A binder for this site on the DUF2188 domain-containing protein from Variovorax has to cover exposed nonpolar side chains without stranding the charged and polar groups between them. Leucine, isoleucine and proline lie beside glutamate, arginine and glutamine on a surface of strands and loops. All structures and binding outcomes described here come from computation, not experiment.

Target: MDELVEFPHGGWSFLCSAEQLPSGEFQAVVRYRAPPGDDIRTLKIDPHAGGSRAEALERAKAMAMEWAKKRSQ

Starting minibinder, 76 residues: SKRTARSVVRWILPRIIEFGEASGVLSPEVIKELKKMQKSKKSDKEKLEFLRELLKTNPGLPDYFKKFLKAAEALQ

A model of the two together, with the target as the first chain:
Amino acid sequence: MDELVEFPHGGWSFLCSAEQLPSGEFQAVVRYRAPPGDDIRTLKIDPHAGGSRAEALERAKAMAMEWAKKRSQ
Amino acid sequence: SKRTARSVVRWILPRIIEFGEASGVLSPEVIKELKKMQKSKKSDKEKLEFLRELLKTNPGLPDYFKKFLKAAEALQ
């Protein structure tokens, strides 16, 4: 697993990561921890590939925040 | 780490399954077939042929999976 960042936001326990692709580029992935156990479920994988590790991580956080915002509406 | 056709196929299969489940663009039947292929003892060549047909029949998948497939084929 590439870099994984716990990102609590909007009452959700998001797990944001920048996962390296076979090309060497990084892809944004958002997962979340689904209580009551330690189950981790994939919420969204960026349909666009490419970019640096830092860019993918920031995009993952942005995707998580957008999802949480839509849920609170 | 070393990139081989096998290693790339092993990256493609779980990622397509994960994307398909999260996005809903793949039917439960297609997801089931992907999981069966992932666990199968079929050769990398057979898995690549399966993935090629899958991408043809499921155009809602991101083009990036075609890039992964092409990379694996280049390593054969």
């Amino acid at each position: 697993m590439d870099e994984l960042v716990e990102f609590p936001h909007g009452g959700w326990s998001f797990l944001c990561s920048a996962e390296q692709l076979p090309s060497g580029e990084f892809q944004a992935v958002v997962r979340y921890r689904a209580p009551p156990g330690d189950d981790i479920r994939t919420l969204k994988i960026d349909p666009h590939a490419g970019g640096s590790r830092a860019e993918a991580l920031e995009r993952a956080k942005a995707m998580a925040m957008e999802w949480a915002k839509k849920r609170s509406q | 780490s070393k990139r081989t056709a096998r290693s790339v196929v092993r990256w493609i299969l779980p990622r397509i399954i994960e994307f398909g489940e999260a996005s809903g663009v793949l039917s439960p039947e297609v997801i089931k077939e992907l999981k069966k292929m992932q666990k199968s003892k079929k050769s990398d060549k057979e898995k690549l042929e399966f993935l090629r047909e899958l991408l043809k029949t499921n155009p809602g998948l991101p083009d990036y999976f075609k890039k992964f497939l092409k990379a694996a084929e280049a390593l054969q």

The binder meets the site mainly through helices 1 and 4. Each variant is made from the running best, initially this starting design, and compared with it.

## Variant 1: E18Y and A22H

On binder helix 1, E18 forms a salt bridge with target R31, hydrogen-bonds to T42 and rests against T42 and I45. Binder A22 also touches T42. With both replaced, predicted affinity is far lower, and no reliable binding geometry emerges. Lost charge pairing or crowding by the rings could be responsible.

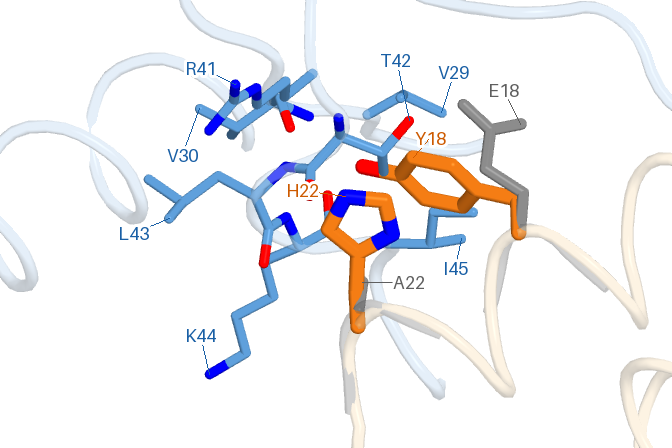
E18Y and A22H overlaid on the earlier pose, with old side chains gray, new ones orange and target residues, including T42, L43 and I45, blue. In every panel, a dashed line is a polar contact in that particular model; the text counts only contacts that most of the models share.

## Variant 2: V8W and Y64V

Binder V8, on helix 1, touches target P22, while Y64, on helix 4, touches target A49. The variant underperforms badly in silico. Its placement is uncertain, and the effect of enlarging one side chain cannot be separated from that of shrinking the other.

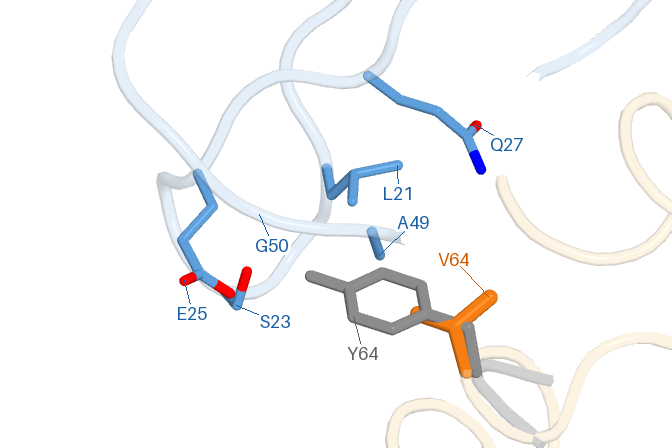
Y64V overlaid on the earlier pose, near target L21, Q27 and A49.

## Variant 3: R3F and E18K

R3, in a binder loop, only grazes target P22, whereas E18 pairs with target R31. These replacements come out far behind in the prediction. No dependable complex is modelled, but lysine would face R31 with a like charge, a plausible source of repulsion.

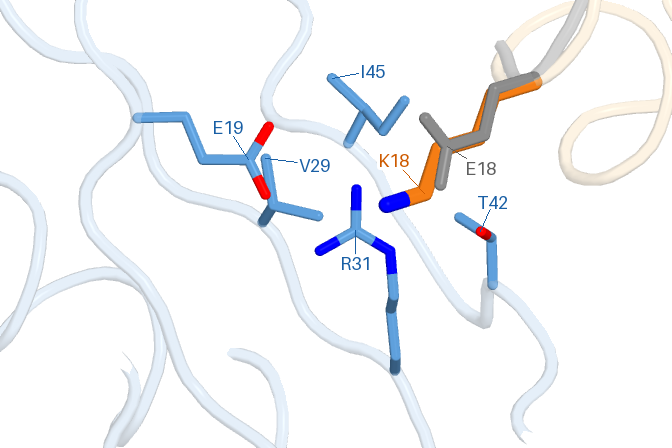
E18K overlaid on the earlier pose, near target R31, T42 and I45.

## Variant 4: R3H and K67R

Binder R3 brushes target P22, and K67, on helix 4, has no consistent partner. Predicted affinity is much lower after the change. The binder has no settled position, and the sparse original contacts do not explain the loss.

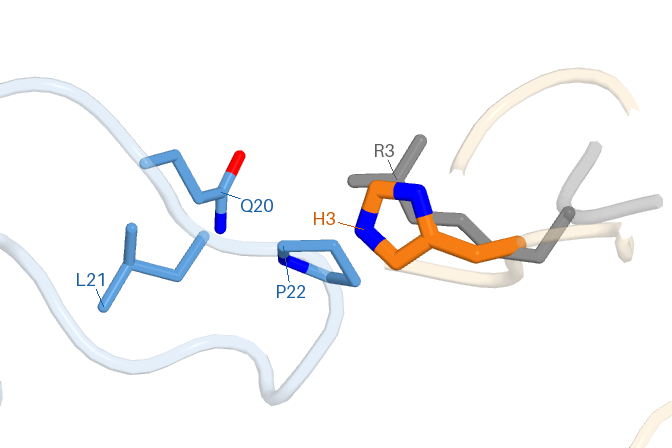
R3H beside target Q20, L21 and P22.

## Variant 5: E18H

This replacement alters only binder E18, the partner of target R31, T42 and I45. It underperforms by a wide margin in silico, leaving the complex poorly defined. Histidine cannot supply a negative charge, and the shared outcome with tyrosine and lysine suggests that the carboxylate matters.

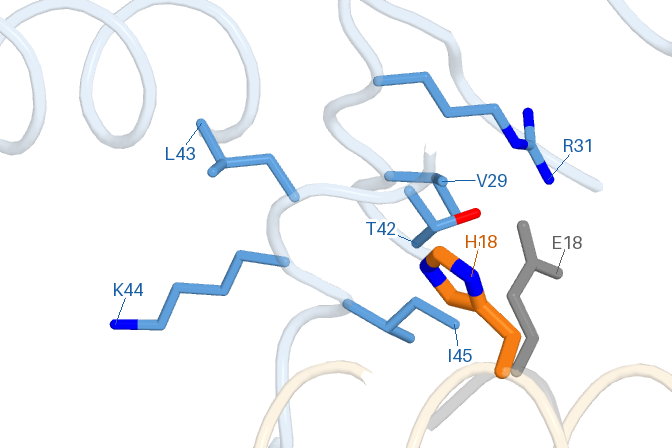
E18H overlaid on the earlier pose, near target R31, T42 and I45.

## Variant 6: R15I

Binder R15, on helix 1, makes a salt bridge to target E19, hydrogen-bonds to Q27 and lies against I45. Isoleucine comes out far behind in the prediction, with no reliable placement. A short hydrocarbon can reproduce neither polar interaction, which probably accounts for the loss.

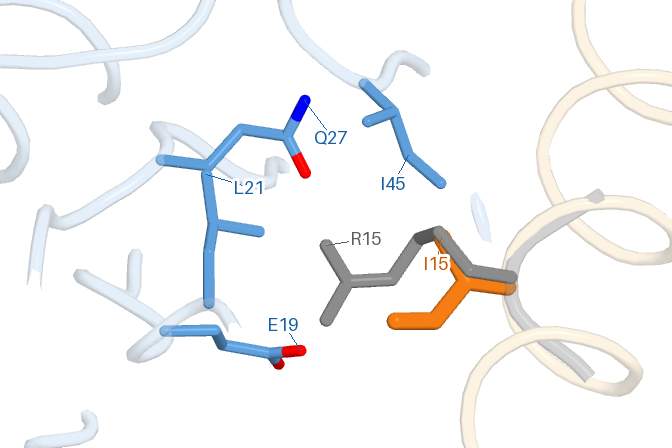
R15I overlaid on the earlier pose, near target E19, Q27 and I45.

## Variant 7: R15I and Y64F

Binder R15, the partner of target E19 and Q27, is replaced again, while Y64, beside target A49, loses its hydroxyl. Predicted affinity is far lower, and the geometry is unresolved. Since R15I suffices for a large loss, little follows about Y64F.

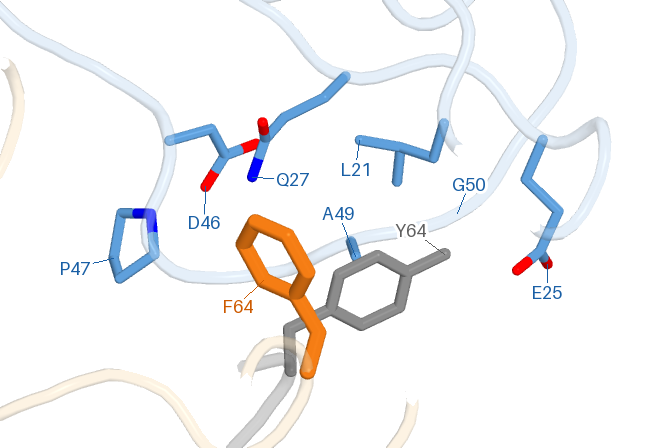
Y64F overlaid on the earlier pose, near target Q27, D46 and A49.

## Variant 8: F68E

On binder helix 4, F68 lies against target L21 and P22. Glutamate comes out ahead in the prediction, and this variant becomes the running best. E68 keeps contact with P22 and meets target S23, hydrogen-bonding to its side chain and backbone. Binder R3 also gains contact with S23. The loop offers hydrogen-bond donors next to its proline, so it probably suits a carboxylate better than a phenyl ring.

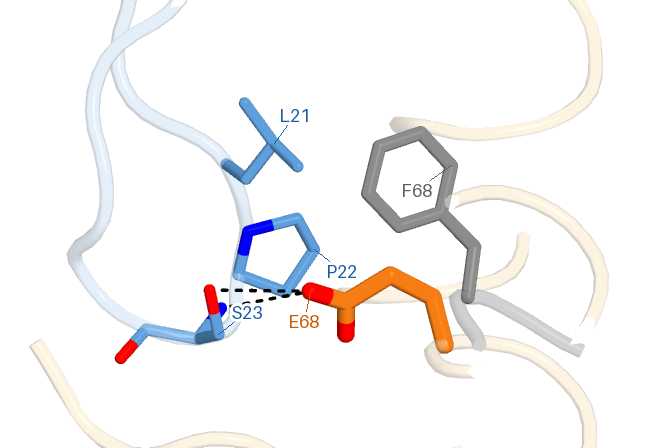
F68E beside target L21, P22 and S23.

## Variant 9: A22N

With F68E carried forward, this replacement enlarges binder A22, whose methyl group rests on target T42. The variant underperforms severely in silico and gives no trustworthy complex. As with histidine earlier, there may be too little room between helix and strand.

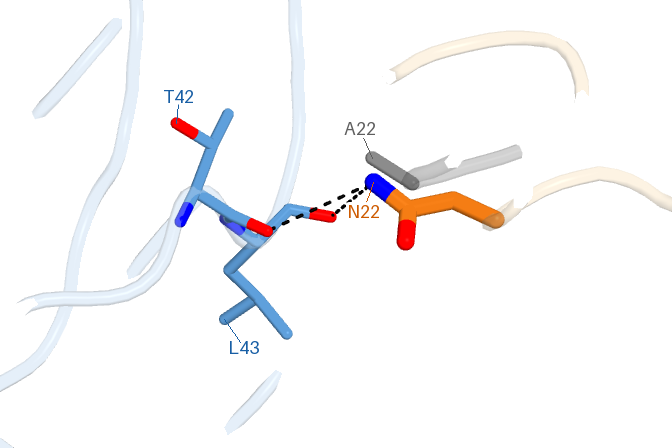
A22N beside target T42 and L43.

## Variant 10: F19Y and A22N

Binder F19, on helix 1, covers target I45 and P47, close to where A22 meets target T42. Predicted affinity is much lower for this pair. Y19 retains the ring's contacts, and N22 touches T42 and hydrogen-bonds to the target backbone at T42 and L43, while binder R15 loses contact with I45. Given its result alone, A22N is the likelier cause. Its new hydrogen bonds may not repay the cost of fitting an amide here and stripping away its water.

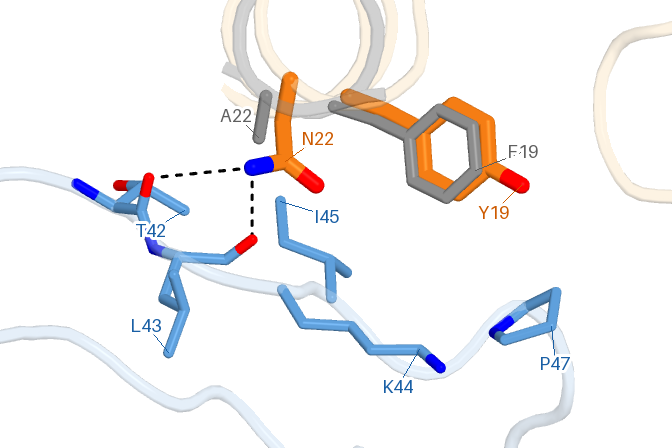
A22N and F19Y beside target T42, L43, I45 and P47.

## Variant 11: R3E and Y64F

In the running best, binder R3 touches target P22 and S23. Binder Y64 now nestles among target L21, P47, H48 and A49, hydrogen-bonding to Q27 and the backbone of D46. The variant falls far behind in the prediction, without a dependable binding mode. Loss of the tyrosine's hydrogen bonds is a plausible cause, though the charge reversal at position 3 may contribute.

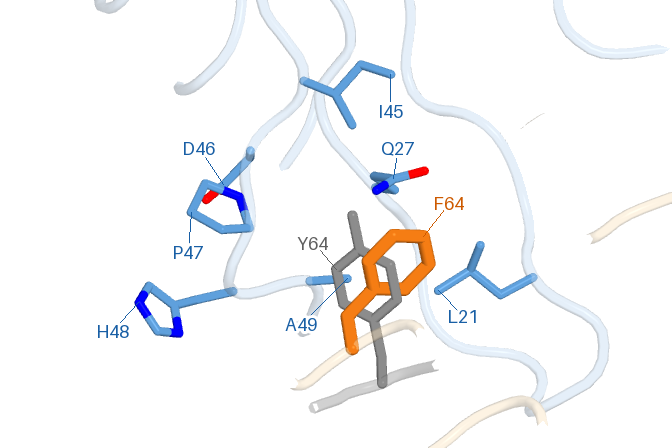
Y64F among target L21, Q27, D46, P47, H48 and A49.

## Variant 12: F19Y and A71L

Binder F19 contacts target I45 and P47, while A71, on helix 4, makes no lasting contact. The pair outperforms the running best in silico, and both replacements are kept. Y19 touches I45 but not P47, and L71 reaches target P22 and S23. Binder K67 gains a salt bridge with target E25 and binder E68 gains contact with L21, although R15 again loses I45. Leucine may help by covering more of the loop, but neither replacement is tested alone.

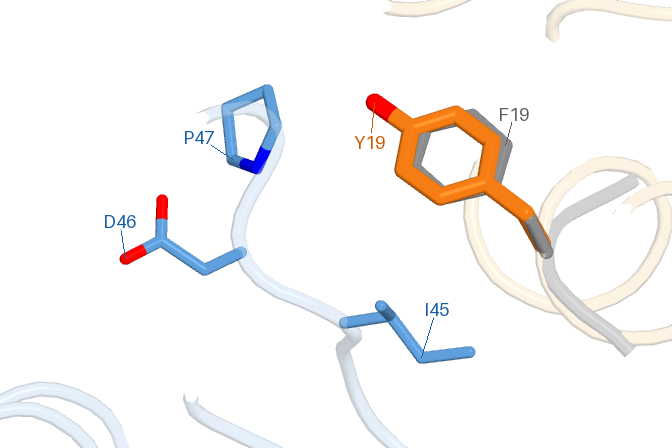
F19Y beside target I45, D46 and P47.

## Variant 13: K67G and E68D

Binder K67 pairs with target E25. Its neighbour E68 lies along target L21, P22 and S23, hydrogen-bonding to S23 and sitting near the like charge of E25. Predicted affinity is far lower with both shortened. G67 has no persistent contact, D68 retains only P22, and binder L71 loses S23. Aspartate may be too short to reach the serine, while glycine removes the salt bridge and may loosen the helix.

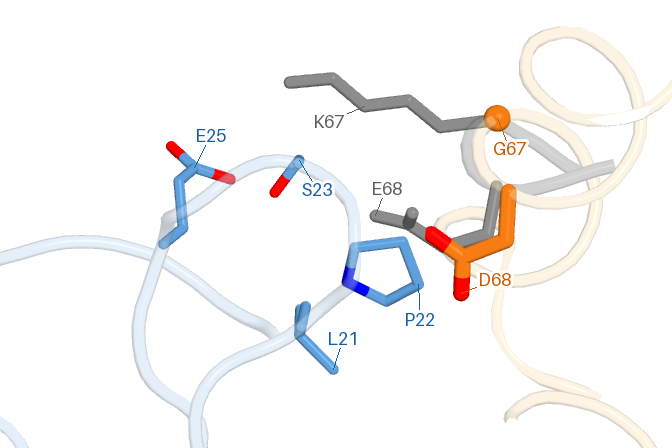
E68D and K67G beside target L21, P22, S23 and E25.

## Variant 14: Y64K and K67R

Binder Y64 spans target L21, Q27 and the loop from D46 to A49, and K67 pairs with target E25. This variant underperforms heavily in silico, and its position is uncertain. Arginine preserves the charge at 67, so losing the aromatic ring and hydroxyl seems the greater disruption, but K67R cannot be cleared.

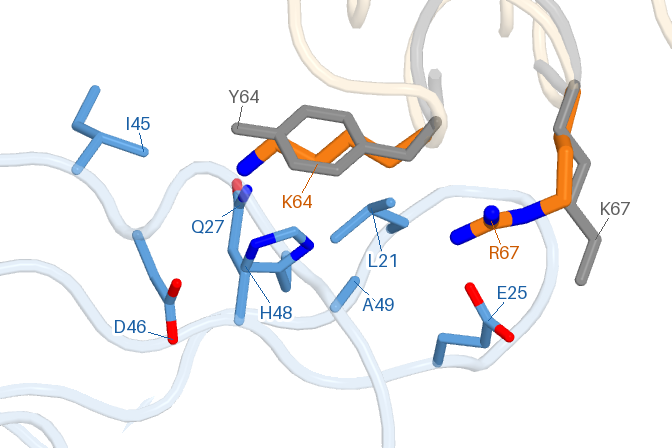
Y64K and K67R overlaid on the earlier pose, near target L21, E25, Q27 and D46.

## Variant 15: K67R and E68K

These replacements alter binder K67, paired with target E25, and E68, hydrogen-bonded to target S23. They come out far behind in the prediction, with no credible arrangement of the complex. Lysine at 68 might attract E25, but it cannot accept hydrogen bonds from S23, which may matter more. The share due to K67R remains unknown.

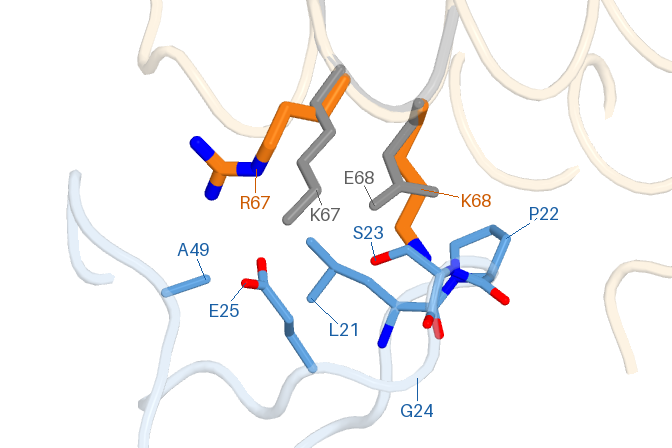
E68K and K67R overlaid on the earlier pose, near target P22, S23 and E25.

## Variant 16: R3P and I12L

Binder R3 now only skims target P22 and S23, and I12, on helix 1, has no regular target contact. Predicted affinity is higher, and both replacements join the running best. P3 just grazes P22 and L12 still lacks a partner, so the contacts do not explain the gain. An effect on the binder's own conformation is possible.

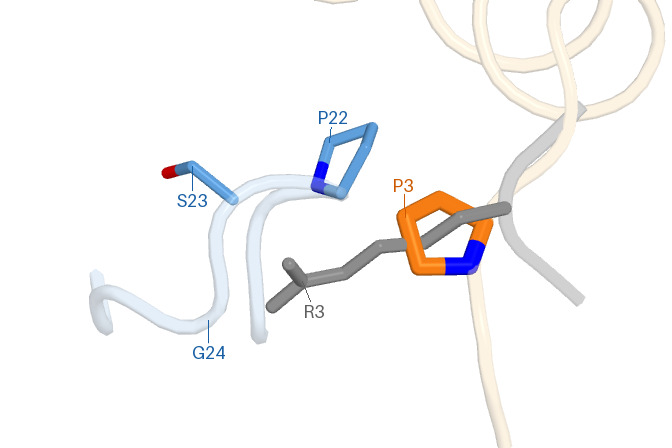
R3P beside target P22, S23 and G24.

## Variant 17: P3I and R15H

Binder P3 brushes target P22, while R15 engages target E19 and Q27 despite the nearby positive charge of R31. In silico, the variant underperforms greatly and yields no reliable geometry. Histidine is shorter than arginine and mostly neutral, so, like isoleucine, it probably fails to sustain the salt bridge. P3I may also contribute.

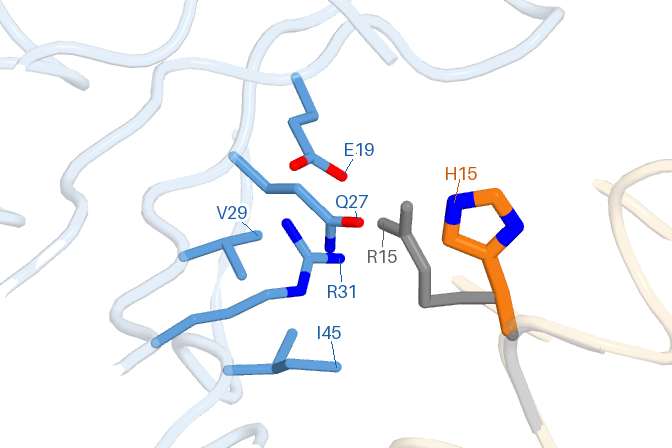
R15H overlaid on the earlier pose, near target E19, Q27 and R31.

## Variant 18: Y64D

Binder Y64 contacts target L21, P47, H48 and A49, with hydrogen bonds to Q27 and the D46 backbone. Aspartate alone gives much lower predicted affinity and an ill-defined complex. It probably leaves the ring's space unfilled and brings a poorly compensated charge into the interface.

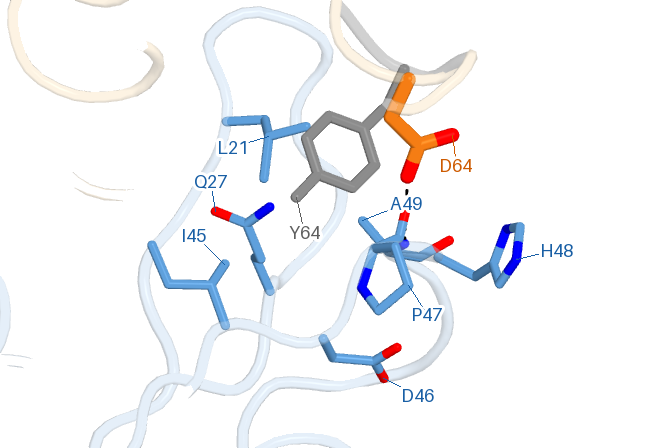
Y64D among target L21, Q27, D46, P47 and A49.

## Variant 19: Y19L and L71T

Binder Y19 rests on target I45, and L71 on target P22 and S23. The pair ends up far behind in the prediction, with no secure placement. Both new side chains are smaller, and threonine is also less suited to a helix, so either or both may weaken the packing.

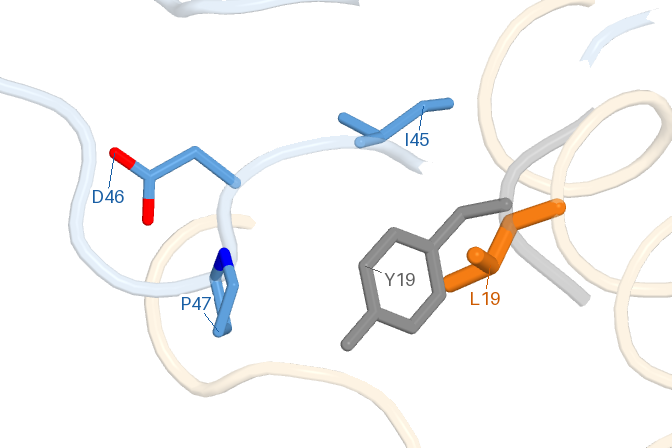
Y19L beside target I45, D46 and P47.

## The resulting design and its site

The overall best is variant 16, which carries R3P, I12L, F19Y, F68E and A71L. Its predicted affinity is far higher than that of the starting design, and its interface is modelled with confidence.

Final sequence: SKPTARSVVRWLLPRIIEYGEASGVLSPEVIKELKKMQKSKKSDKEKLEFLRELLKTNPGLPDYFKKELKLAEALQ

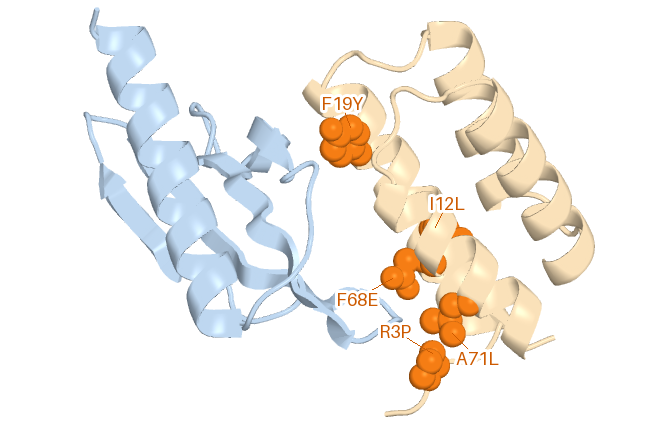
The final complex, with the target pale blue, the binder pale orange and side chains that differ from the start as orange spheres.

On binder helix 1, the predictions favor complementary charges: arginine at 15 for target E19 and Q27, and glutamate at 18 for target R31 and T42. Around them, they favor an aromatic ring at 19 over target I45 and a small alanine at 22 against T42. Binder V8 and W11 cover target P22, and the binder's loop residue P62 meets P47, though none is tested individually.

On helix 4, they favor tyrosine at 64, which combines packing with hydrogen bonds to target Q27 and the D46 backbone, and glutamate at 68, which reaches target S23. Lysine at 67 opposite target E25 and leucine at 71 over P22 and S23 also appear to suit the site, on the evidence of paired replacements only.

The predictions argue against removing or reversing the charges at 15 and 18, enlarging 22, giving up the tyrosine at 64, or shortening or reversing the acid at 68. They favor a binder that covers this target's nonpolar patches while giving the adjacent polar groups partners of suitable charge and reach.